# A minibinder against an MSMEG_0570 family protein, substitution by substitution

The starting design was a helical minibinder of 91 residues, set against an MSMEG_0570 family nitrogen starvation response protein from Alphaproteobacteria. All structures, and all judgments of whether binding rose, fell or held, came from computation rather than measurement.

Target sequence: MPETRFTVRWPDGRTEQLYSPSTVVRDHLTAGQTYPLEDFTQRCRVALEQASTRVEAKYGYRCTSADDQLAQIERKVSTFKAPADVVCLSIS

Starting design: SELRRYKRRLRKALRRLRKAAKSGKYKKFRKALKEFFQTEHRIIEEIPKPSKEELRLLFRLYKNNKKLIKASLDRNIEAAKVVIKKLFKIL

In silico complex, binder last:
């Protein structure tokens, strides 16, 4: 399954390229769309958990790259005070 | 063998991670750590039916990778250096 990168603009205006080990993130995020931080986080959690579950079903252990990315997203989101928005700029 | 090629690719990424960790700079460490994990995932996708030996390698990596994720969340580069040393013995 091809890897996917998605670029976001955080509430402080900084952009960051995020990683998904699969294309599942395309089912949950739309390029150009703005999301409340909590909604964005939940969409990322669902997508990255699905990617990790696919690896786990095949190999018996979770996908490290998916788990790392979700952990970093959750940590980054925790640095912002609600309410705040994040923009999904692109998915490639 | 394919396993030797996989280990070589992982060792290359691991050497870059070690260098970044020695710098003491968290941003450099994070970049190299992501590249190491992405390299491992690409290898996983290249193995449609992993051998028993490949599964053992990947599981040993996984156990250590969990420790790297925790060290990164804690911004504890020194803890990460300990795990990196163990990974060189596996690869």
């Amino acid at each position: 399954m091809p890897e996917t990168r998605f670029t976001v603009r955080w509430p402080d205006g900084r952009t960051e390229q995020l990683y998904s080990p699969s294309t599942v993130v395309r089912d949950h995020l739309t390029a150009g769309q703005t999301y409340p931080l909590e909604d964005f986080t939940q969409r990322c959690r669902v997508a990255l958990e699905q990617a990790s579950t696919r690896v786990e079903a095949k190999y018996g252990y979770r996908c490290t790259s998916a788990d790392d990315q979700l952990a970093q997203i959750e940590r980054k989101v925790s640095t912002f005070k609600a309410p705040a928005d994040v923009v999904c700029l692109s998915i490639s | 063998s394919e396993l030797r090629r996989y280990k070589r690719r992982l060792r290359k990424a691991l050497r870059r991670l070690r260098k970044a960790a020695k710098s003491g700079k968290y941003k450099k460490f994070r970049k190299a750590l992501k590249e190491f994990f992405q390299t491992e995932h690409r290898i996983i996708e290249e193995i449609p039916k992993p051998s028993k030996e490949e599964l053992r390698l990947l599981f040993r990596l996984y156990k250590n990778n969990k420790k790297l994720i925790k060290a990164s969340l804690d911004r504890n580069i020194e803890a990460a250096k300990v795990v990196i040393k163990k990974l060189f013995k596996i690869l």

The binder met the target with its second and third helices and the loop between them. Helix 2 ran from the target's Asp68 and Gln72, past Thr64 and Pro21, to Glu3 and Arg54. The loop lay against the target's Lys58 and Tyr59, and helix 3 ran back from Tyr59 and Tyr61 toward Ala71 and Arg75. Each variant was compared with its parent, the best design up to that point.

## 1. R30Q

Binder Arg30, in helix 2, formed a salt bridge with target Asp68 and packed on Gln72. With glutamine in its place, the variant ranked worse. Gln30 hydrogen-bonded to target Gln72, but this neutral contact probably could not make up for the lost charge pair.

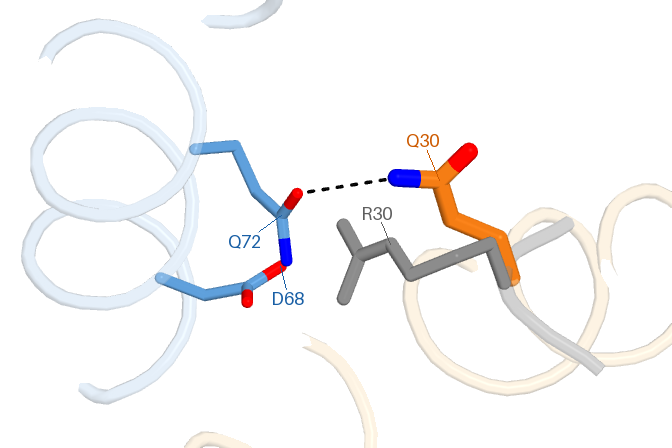
R30Q beside target Asp68 and Gln72, with the old side chain gray, the new one orange and target residues blue. The close-ups each come from a single predicted structure, whose polar contacts are dashed; the description keeps to bonds found in a majority of the models.

## 2. Y26E, R30Q and F59M

Here R30Q was joined by substitutions at binder Tyr26 in helix 2, which grazed target Gln72, and Phe59 in helix 3, which grazed target Tyr61. The combination was expected to reduce affinity. Met59 packed on Tyr61, but Glu26 found no steady partner and Gln30 only brushed Gln72. Losing the salt bridge to target Asp68 was again a likely cost.

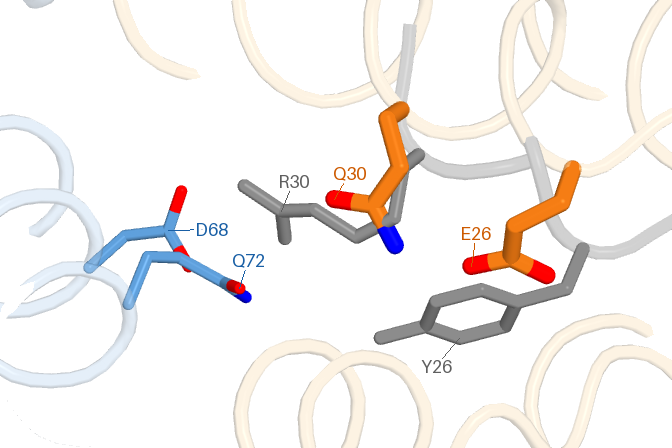
R30Q and Y26E with target Asp68 and Gln72.

## 3. F37V and I47V

Binder Phe37, in helix 2, lay across target Thr64, Ser65 and Asp68, while Ile47 in the loop made a backbone hydrogen bond to target Tyr59. The variant ranked far worse. Val47 kept that bond, whereas Val37 no longer reached Asp68. This pointed toward the loss of the broad ring, although the substitutions were not separated.

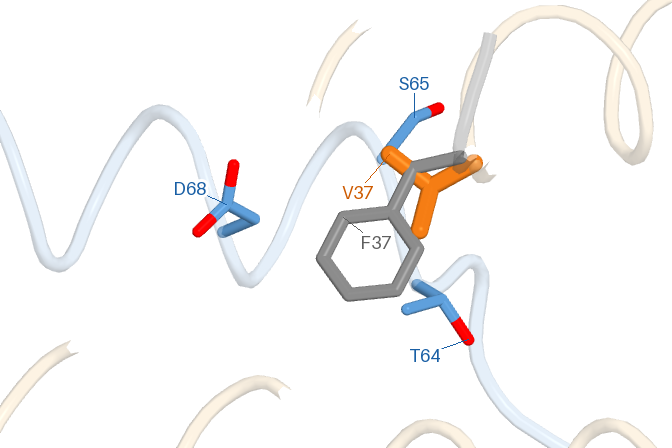
F37V with target Thr64, Ser65 and Asp68.

## 4. P48E, N65D and L73E

Binder Pro48, in the loop, had a backbone hydrogen bond with target Lys58. In helix 3, Asn65 packed on target Thr64, and Leu73 packed on Ala71 and Arg75, with a backbone hydrogen bond to the latter. This variant ranked better and became the parent.

Glu48 kept the bond to Lys58, Asp65 added a hydrogen bond to Thr64, and Glu73 only skimmed Arg75. A carboxylate is a good acceptor for a threonine hydroxyl, so Asp65 may have helped, but no single substitution could be credited.

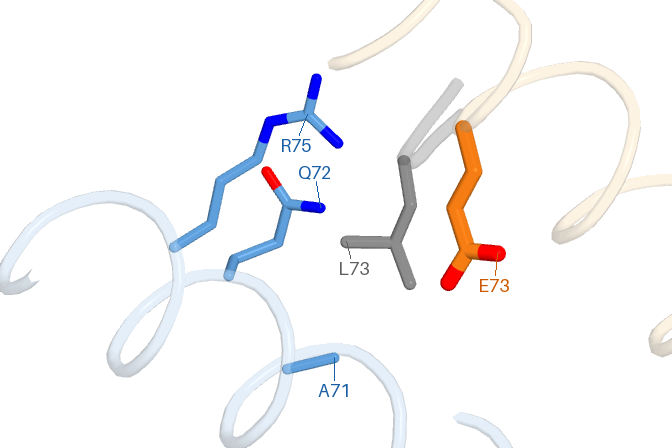
L73E with target Ala71, Gln72 and Arg75.

## 5. F37L and R42Y

Both sites lay in helix 2, where Phe37 covered target Thr64, Ser65 and Asp68, and Arg42 paired with target Glu3 while sitting near the like-charged Arg5. A large drop in affinity was predicted. Leu37 kept the ring's partners, and Tyr42 packed on target Met1 and Glu3 without a salt bridge. The missing charge pair, a poorer fit by leucine, or both could have been responsible.

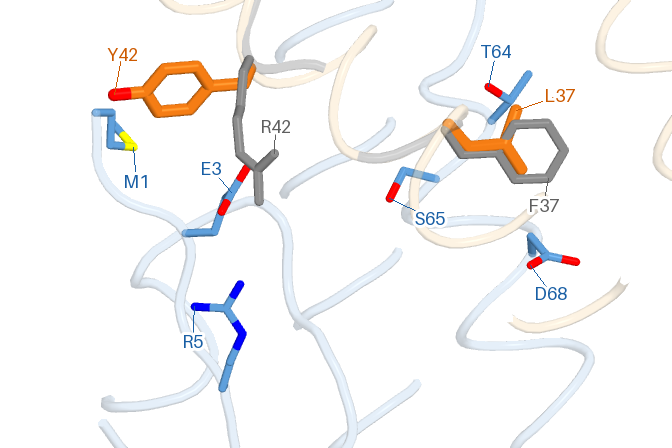
F37L and R42Y with target Met1, Glu3, Arg5, Thr64, Ser65 and Asp68.

## 6. F37L, I44V and I47M

This time F37L came with substitutions at binder Ile44 in helix 2, which packed on target Val55 and Tyr59 and had a backbone bond with Tyr59, and Ile47, now backbone-bonded to target Lys58. The result ranked below the parent.

Leu37 again kept its neighbours. Val44 retained only the packing on Tyr59, Met47 switched its backbone bond to Tyr59, and binder Glu48 lost its bond to Lys58. A looser hold around the loop may have contributed.

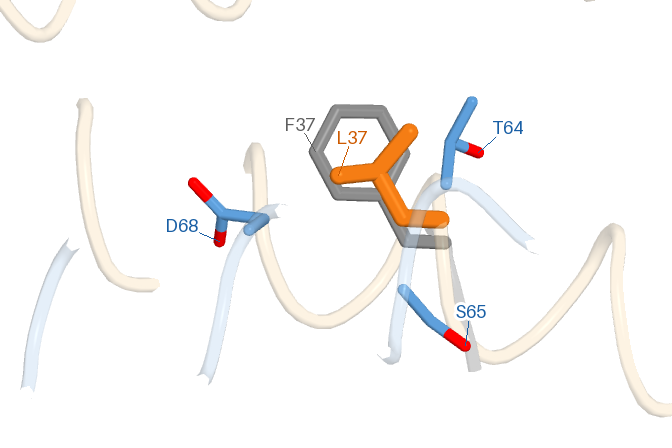
F37L with target Thr64, Ser65 and Asp68.

## 7. Y62N

Binder Tyr62, in helix 3, packed against target Tyr61. Asparagine here was expected to reduce affinity. Asn62 still touched Tyr61 and even gained a hydrogen bond to target Thr64, which suggested that the large tyrosine ring was worth more than an added polar contact.

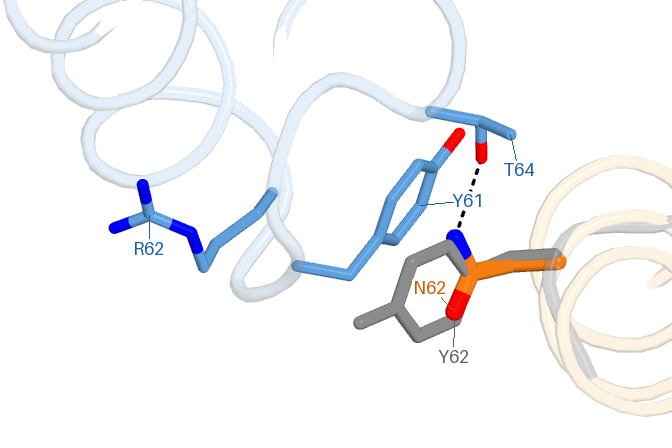
Y62N with target Tyr61, Arg62 and Thr64.

## 8. F37V and Y62H

These substitutions replaced the binder rings resting on target Thr64, Ser65 and Asp68 (Phe37) and on target Tyr61 (Tyr62). The variant fell far below the parent in rank. Val37 again missed Asp68. His62 packed on Tyr61 and hydrogen-bonded to Thr64, while binder Asp65 lost its hold on that threonine. Shrinking both rings probably weakened the middle of the interface.

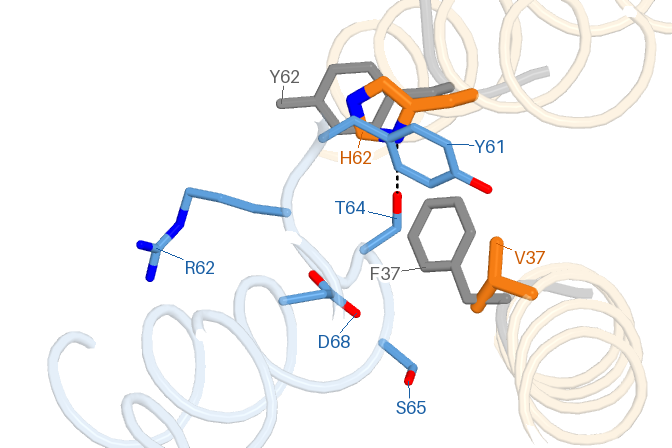
F37V and Y62H with target Tyr61, Arg62, Thr64, Ser65 and Asp68.

## 9. L58S, Y62E and R75Q

In helix 3, binder Leu58 packed on target Tyr59, and Tyr62 on target Tyr61. The binder's own Arg75, in a loop, had no steady partner. Predicted affinity fell sharply, and the variant could not be placed reliably on the target. With no contacts to read, one could only suspect that serine and glutamate were poor partners for the target's tyrosines.

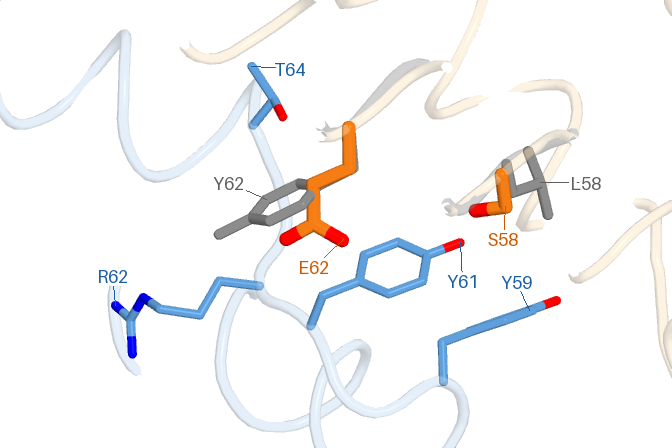
Y62E and L58S, overlaid on the parent's pose, with target Tyr59, Tyr61, Arg62 and Thr64.

## 10. Y62L and D65E

Binder Tyr62 rested on target Tyr61, and Asp65, a helical turn away, packed on and hydrogen-bonded to target Thr64. This pair of substitutions ranked far worse and left the binding pose uncertain. Leucine lacks the ring and glutamate carries its charge farther out, so either might have spoiled the fit.

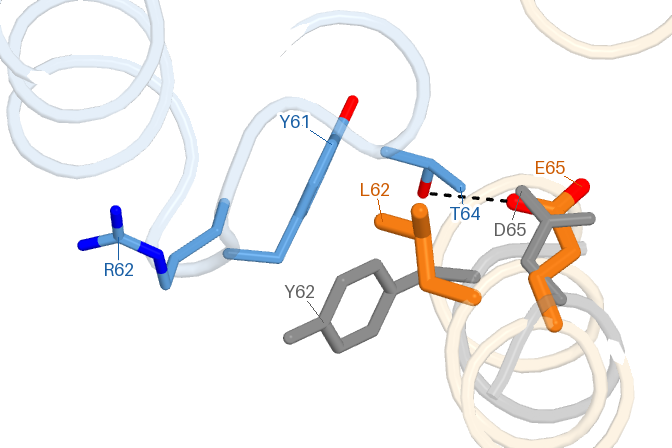
Y62L and D65E with target Tyr61, Arg62 and Thr64.

## 11. I44Q and L55K

Binder Ile44 packed on target Val55 and Tyr59, with a backbone bond to the tyrosine, and Leu55 in helix 3 also packed on Tyr59. The substitutions were expected to enhance affinity, and both were carried into a new parent.

Gln44 stayed on Tyr59 and had backbone hydrogen bonds with it and target Lys58, while Lys55 made only glancing contacts. Binder Leu58 gained a backbone bond with target Tyr61, though Glu48 lost its bond to Lys58. The rearranged hydrogen bonding may explain the gain, but neither substitution was tried alone.

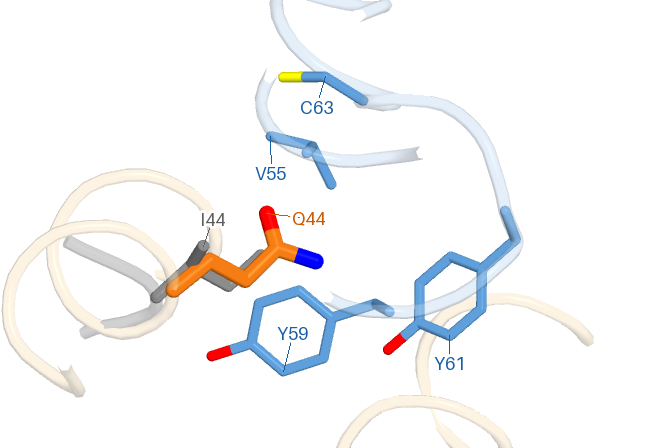
I44Q with target Val55, Tyr59, Tyr61 and Cys63.

## 12. L58F

Binder Leu58 now packed on target Tyr59 and shared a backbone hydrogen bond with Tyr61. Phenylalanine at this position ranked worse. Phe58 kept the same contacts, so they did not explain the result; the rigid ring may simply have fitted less comfortably.

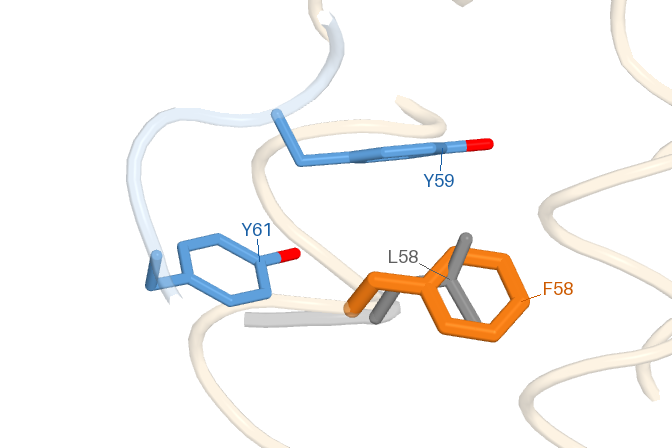
L58F with target Tyr59 and Tyr61.

## 13. P50M

Binder Pro50, in the loop, nestled against target Lys58 and Tyr59. Methionine was expected to reduce affinity greatly, and no dependable pose emerged. Proline both restricts the backbone and offers a compact nonpolar surface, so it probably held the loop in a shape suited to this patch.

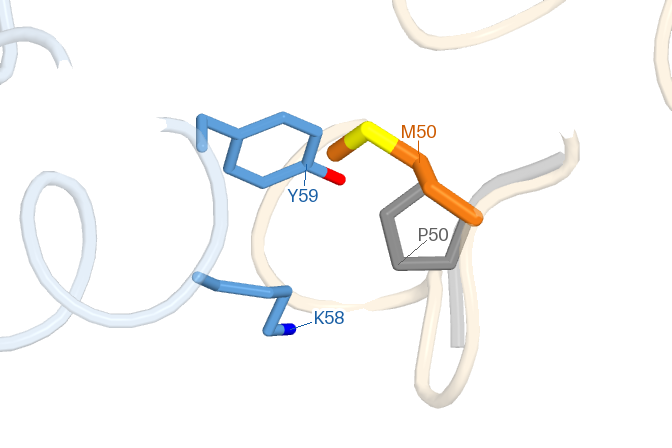
P50M, overlaid on the parent's pose, with target Lys58 and Tyr59.

## 14. Q44R, E45T and P50E

Binder Gln44 and Pro50 both contacted target Lys58 and Tyr59. Glu45, in helix 2, formed a salt bridge with target Arg54 and a hydrogen bond to the backbone of Met1. The variant ranked far worse, with no trustworthy placement on the target. Losing the proline may have been enough, but removing an acid and adding a base near target Arg54 and Lys58 could also have hurt.

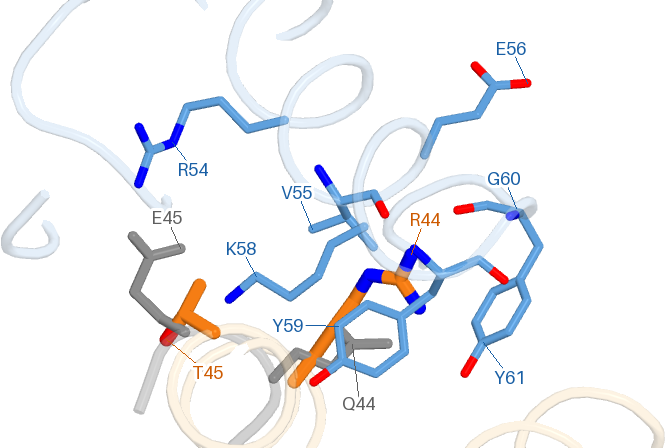
Q44R and E45T, overlaid on the parent's pose, with target Arg54, Val55, Glu56, Lys58, Tyr59, Gly60 and Tyr61.

## 15. F37N and E73D

Binder Phe37 still spanned target Thr64, Ser65 and Asp68, and in this parent Glu73 formed a salt bridge with target Arg75. The prediction was for reduced affinity. Asn37 lost the packing on Asp68, while Asp73 kept the salt bridge but sat close to that same acidic residue. Lost packing and charge repulsion were both plausible causes.

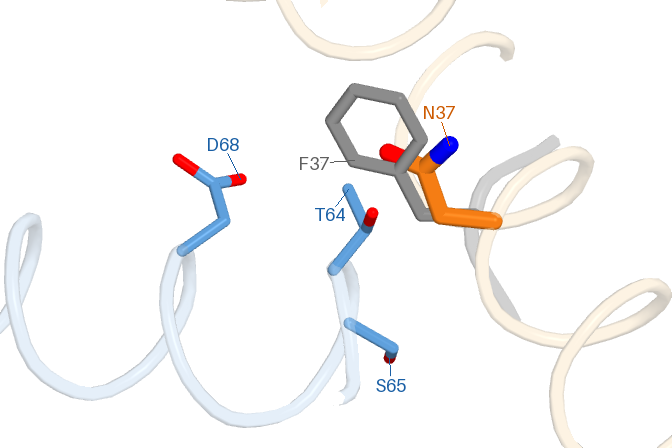
F37N with target Thr64, Ser65 and Asp68.

## 16. I43F, Q44M and F59W

In helix 2, binder Ile43 grazed target Tyr59, and Gln44 engaged Lys58 and Tyr59. Binder Phe59 now had packing and a backbone bond with target Tyr61. The ranking was essentially unchanged, and the parent was retained.

Phe43 had no steady contact, and Trp59 behaved like Phe59. Met44 kept the backbone bonds and packed on target Val55, Tyr59 and Tyr61. Unless opposing effects cancelled, position 44 did not require an amide.

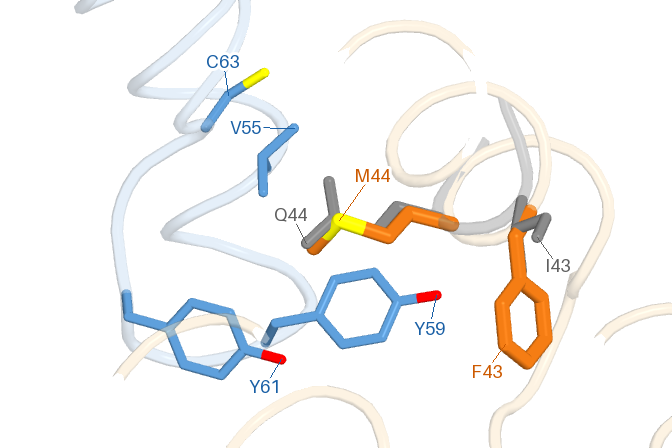
Q44M and I43F with target Val55, Tyr59, Tyr61 and Cys63.

## 17. F37Y and L58F

This variant added a hydroxyl to binder Phe37, over target Thr64, Ser65 and Asp68, and again replaced Leu58 beside target Tyr59 and Tyr61. It ranked far worse. Tyr37 kept its packing and hydrogen-bonded to Asp68, and Phe58 kept the leucine's contacts. However, binder Arg30 lost its packing on target Gln72, and Asp65 its hydrogen bond to Thr64. Since L58F alone had cost less, the hydroxyl probably added to the penalty, perhaps by displacing its neighbours.

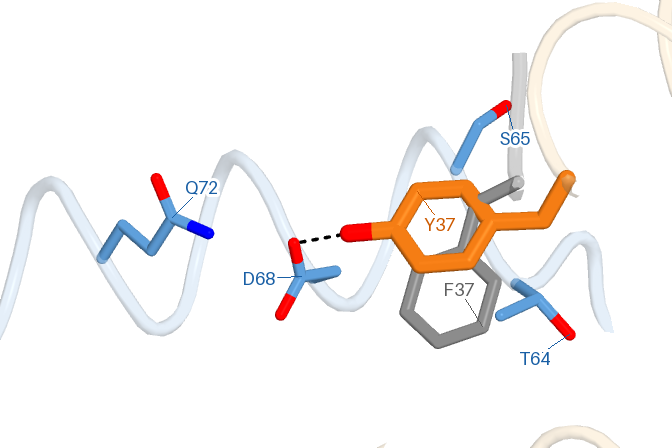
F37Y with target Thr64, Ser65, Asp68 and Gln72.

## 18. E73L

This substitution returned binder Glu73, salt-bridged to target Arg75, to the original leucine. It was expected to enhance affinity and was kept. Leu73 again packed on target Ala71 and Arg75 and made the backbone hydrogen bond to Arg75. Nonpolar packing against the alanine and the arginine's aliphatic stem seemed to outweigh the charge pair. In hindsight, variant 4 had probably improved despite L73E.

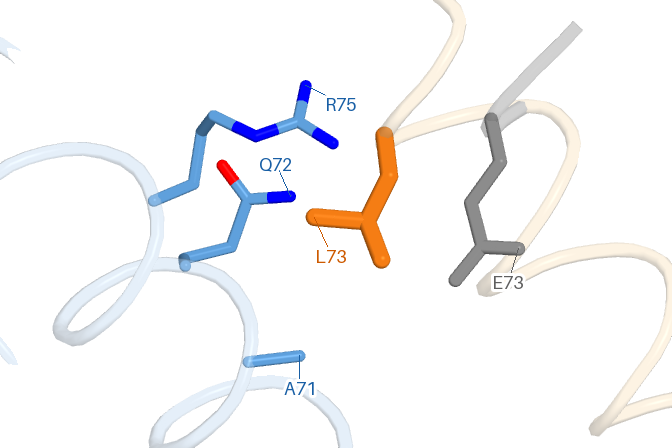
E73L with target Ala71, Gln72 and Arg75.

## The resulting design

Variant 18 was the best overall, carrying I44Q, P48E, L55K and N65D. It ranked far better than the starting design, and its interface was predicted with confidence.

Final design: SELRRYKRRLRKALRRLRKAAKSGKYKKFRKALKEFFQTEHRIQEEIEKPSKEEKRLLFRLYKNDKKLIKASLDRNIEAAKVVIKKLFKIL

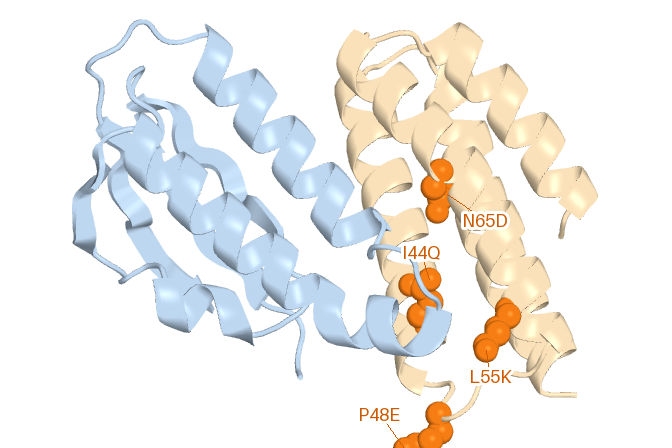
The final complex, with the target pale blue, the binder pale orange and side chains that differ from the start as orange spheres.

## What this target wants from a binder

Around target Lys58, Tyr59 and Tyr61, the predictions favored close packing supported by backbone hydrogen bonds. Single substitutions supported the binder's rigid Pro50, aliphatic Leu58 and aromatic Tyr62. A long, uncharged side chain appeared to suit position 44, either glutamine or possibly methionine.

Over target Thr64, Ser65 and Asp68, the predictions favored phenylalanine at binder position 37. Every variant that replaced it ranked lower, although each carried other substitutions too. Nearby, binder Asp65 offered a plausible hydrogen-bond partner for Thr64.

Charge preferences depended on the site. Binder Arg30 was favored opposite target Asp68. The salt bridges from binder Arg42 to target Glu3 and from Glu45 to Arg54 also looked worth keeping, though neither was tested alone. Against target Ala71 and Arg75, however, leucine at position 73 ranked above glutamate.

The predictions argued against replacing the loop proline, putting a ring at position 58, removing the binder's charge opposite Asp68, or trading well-placed packing for an extra hydrogen bond or salt bridge.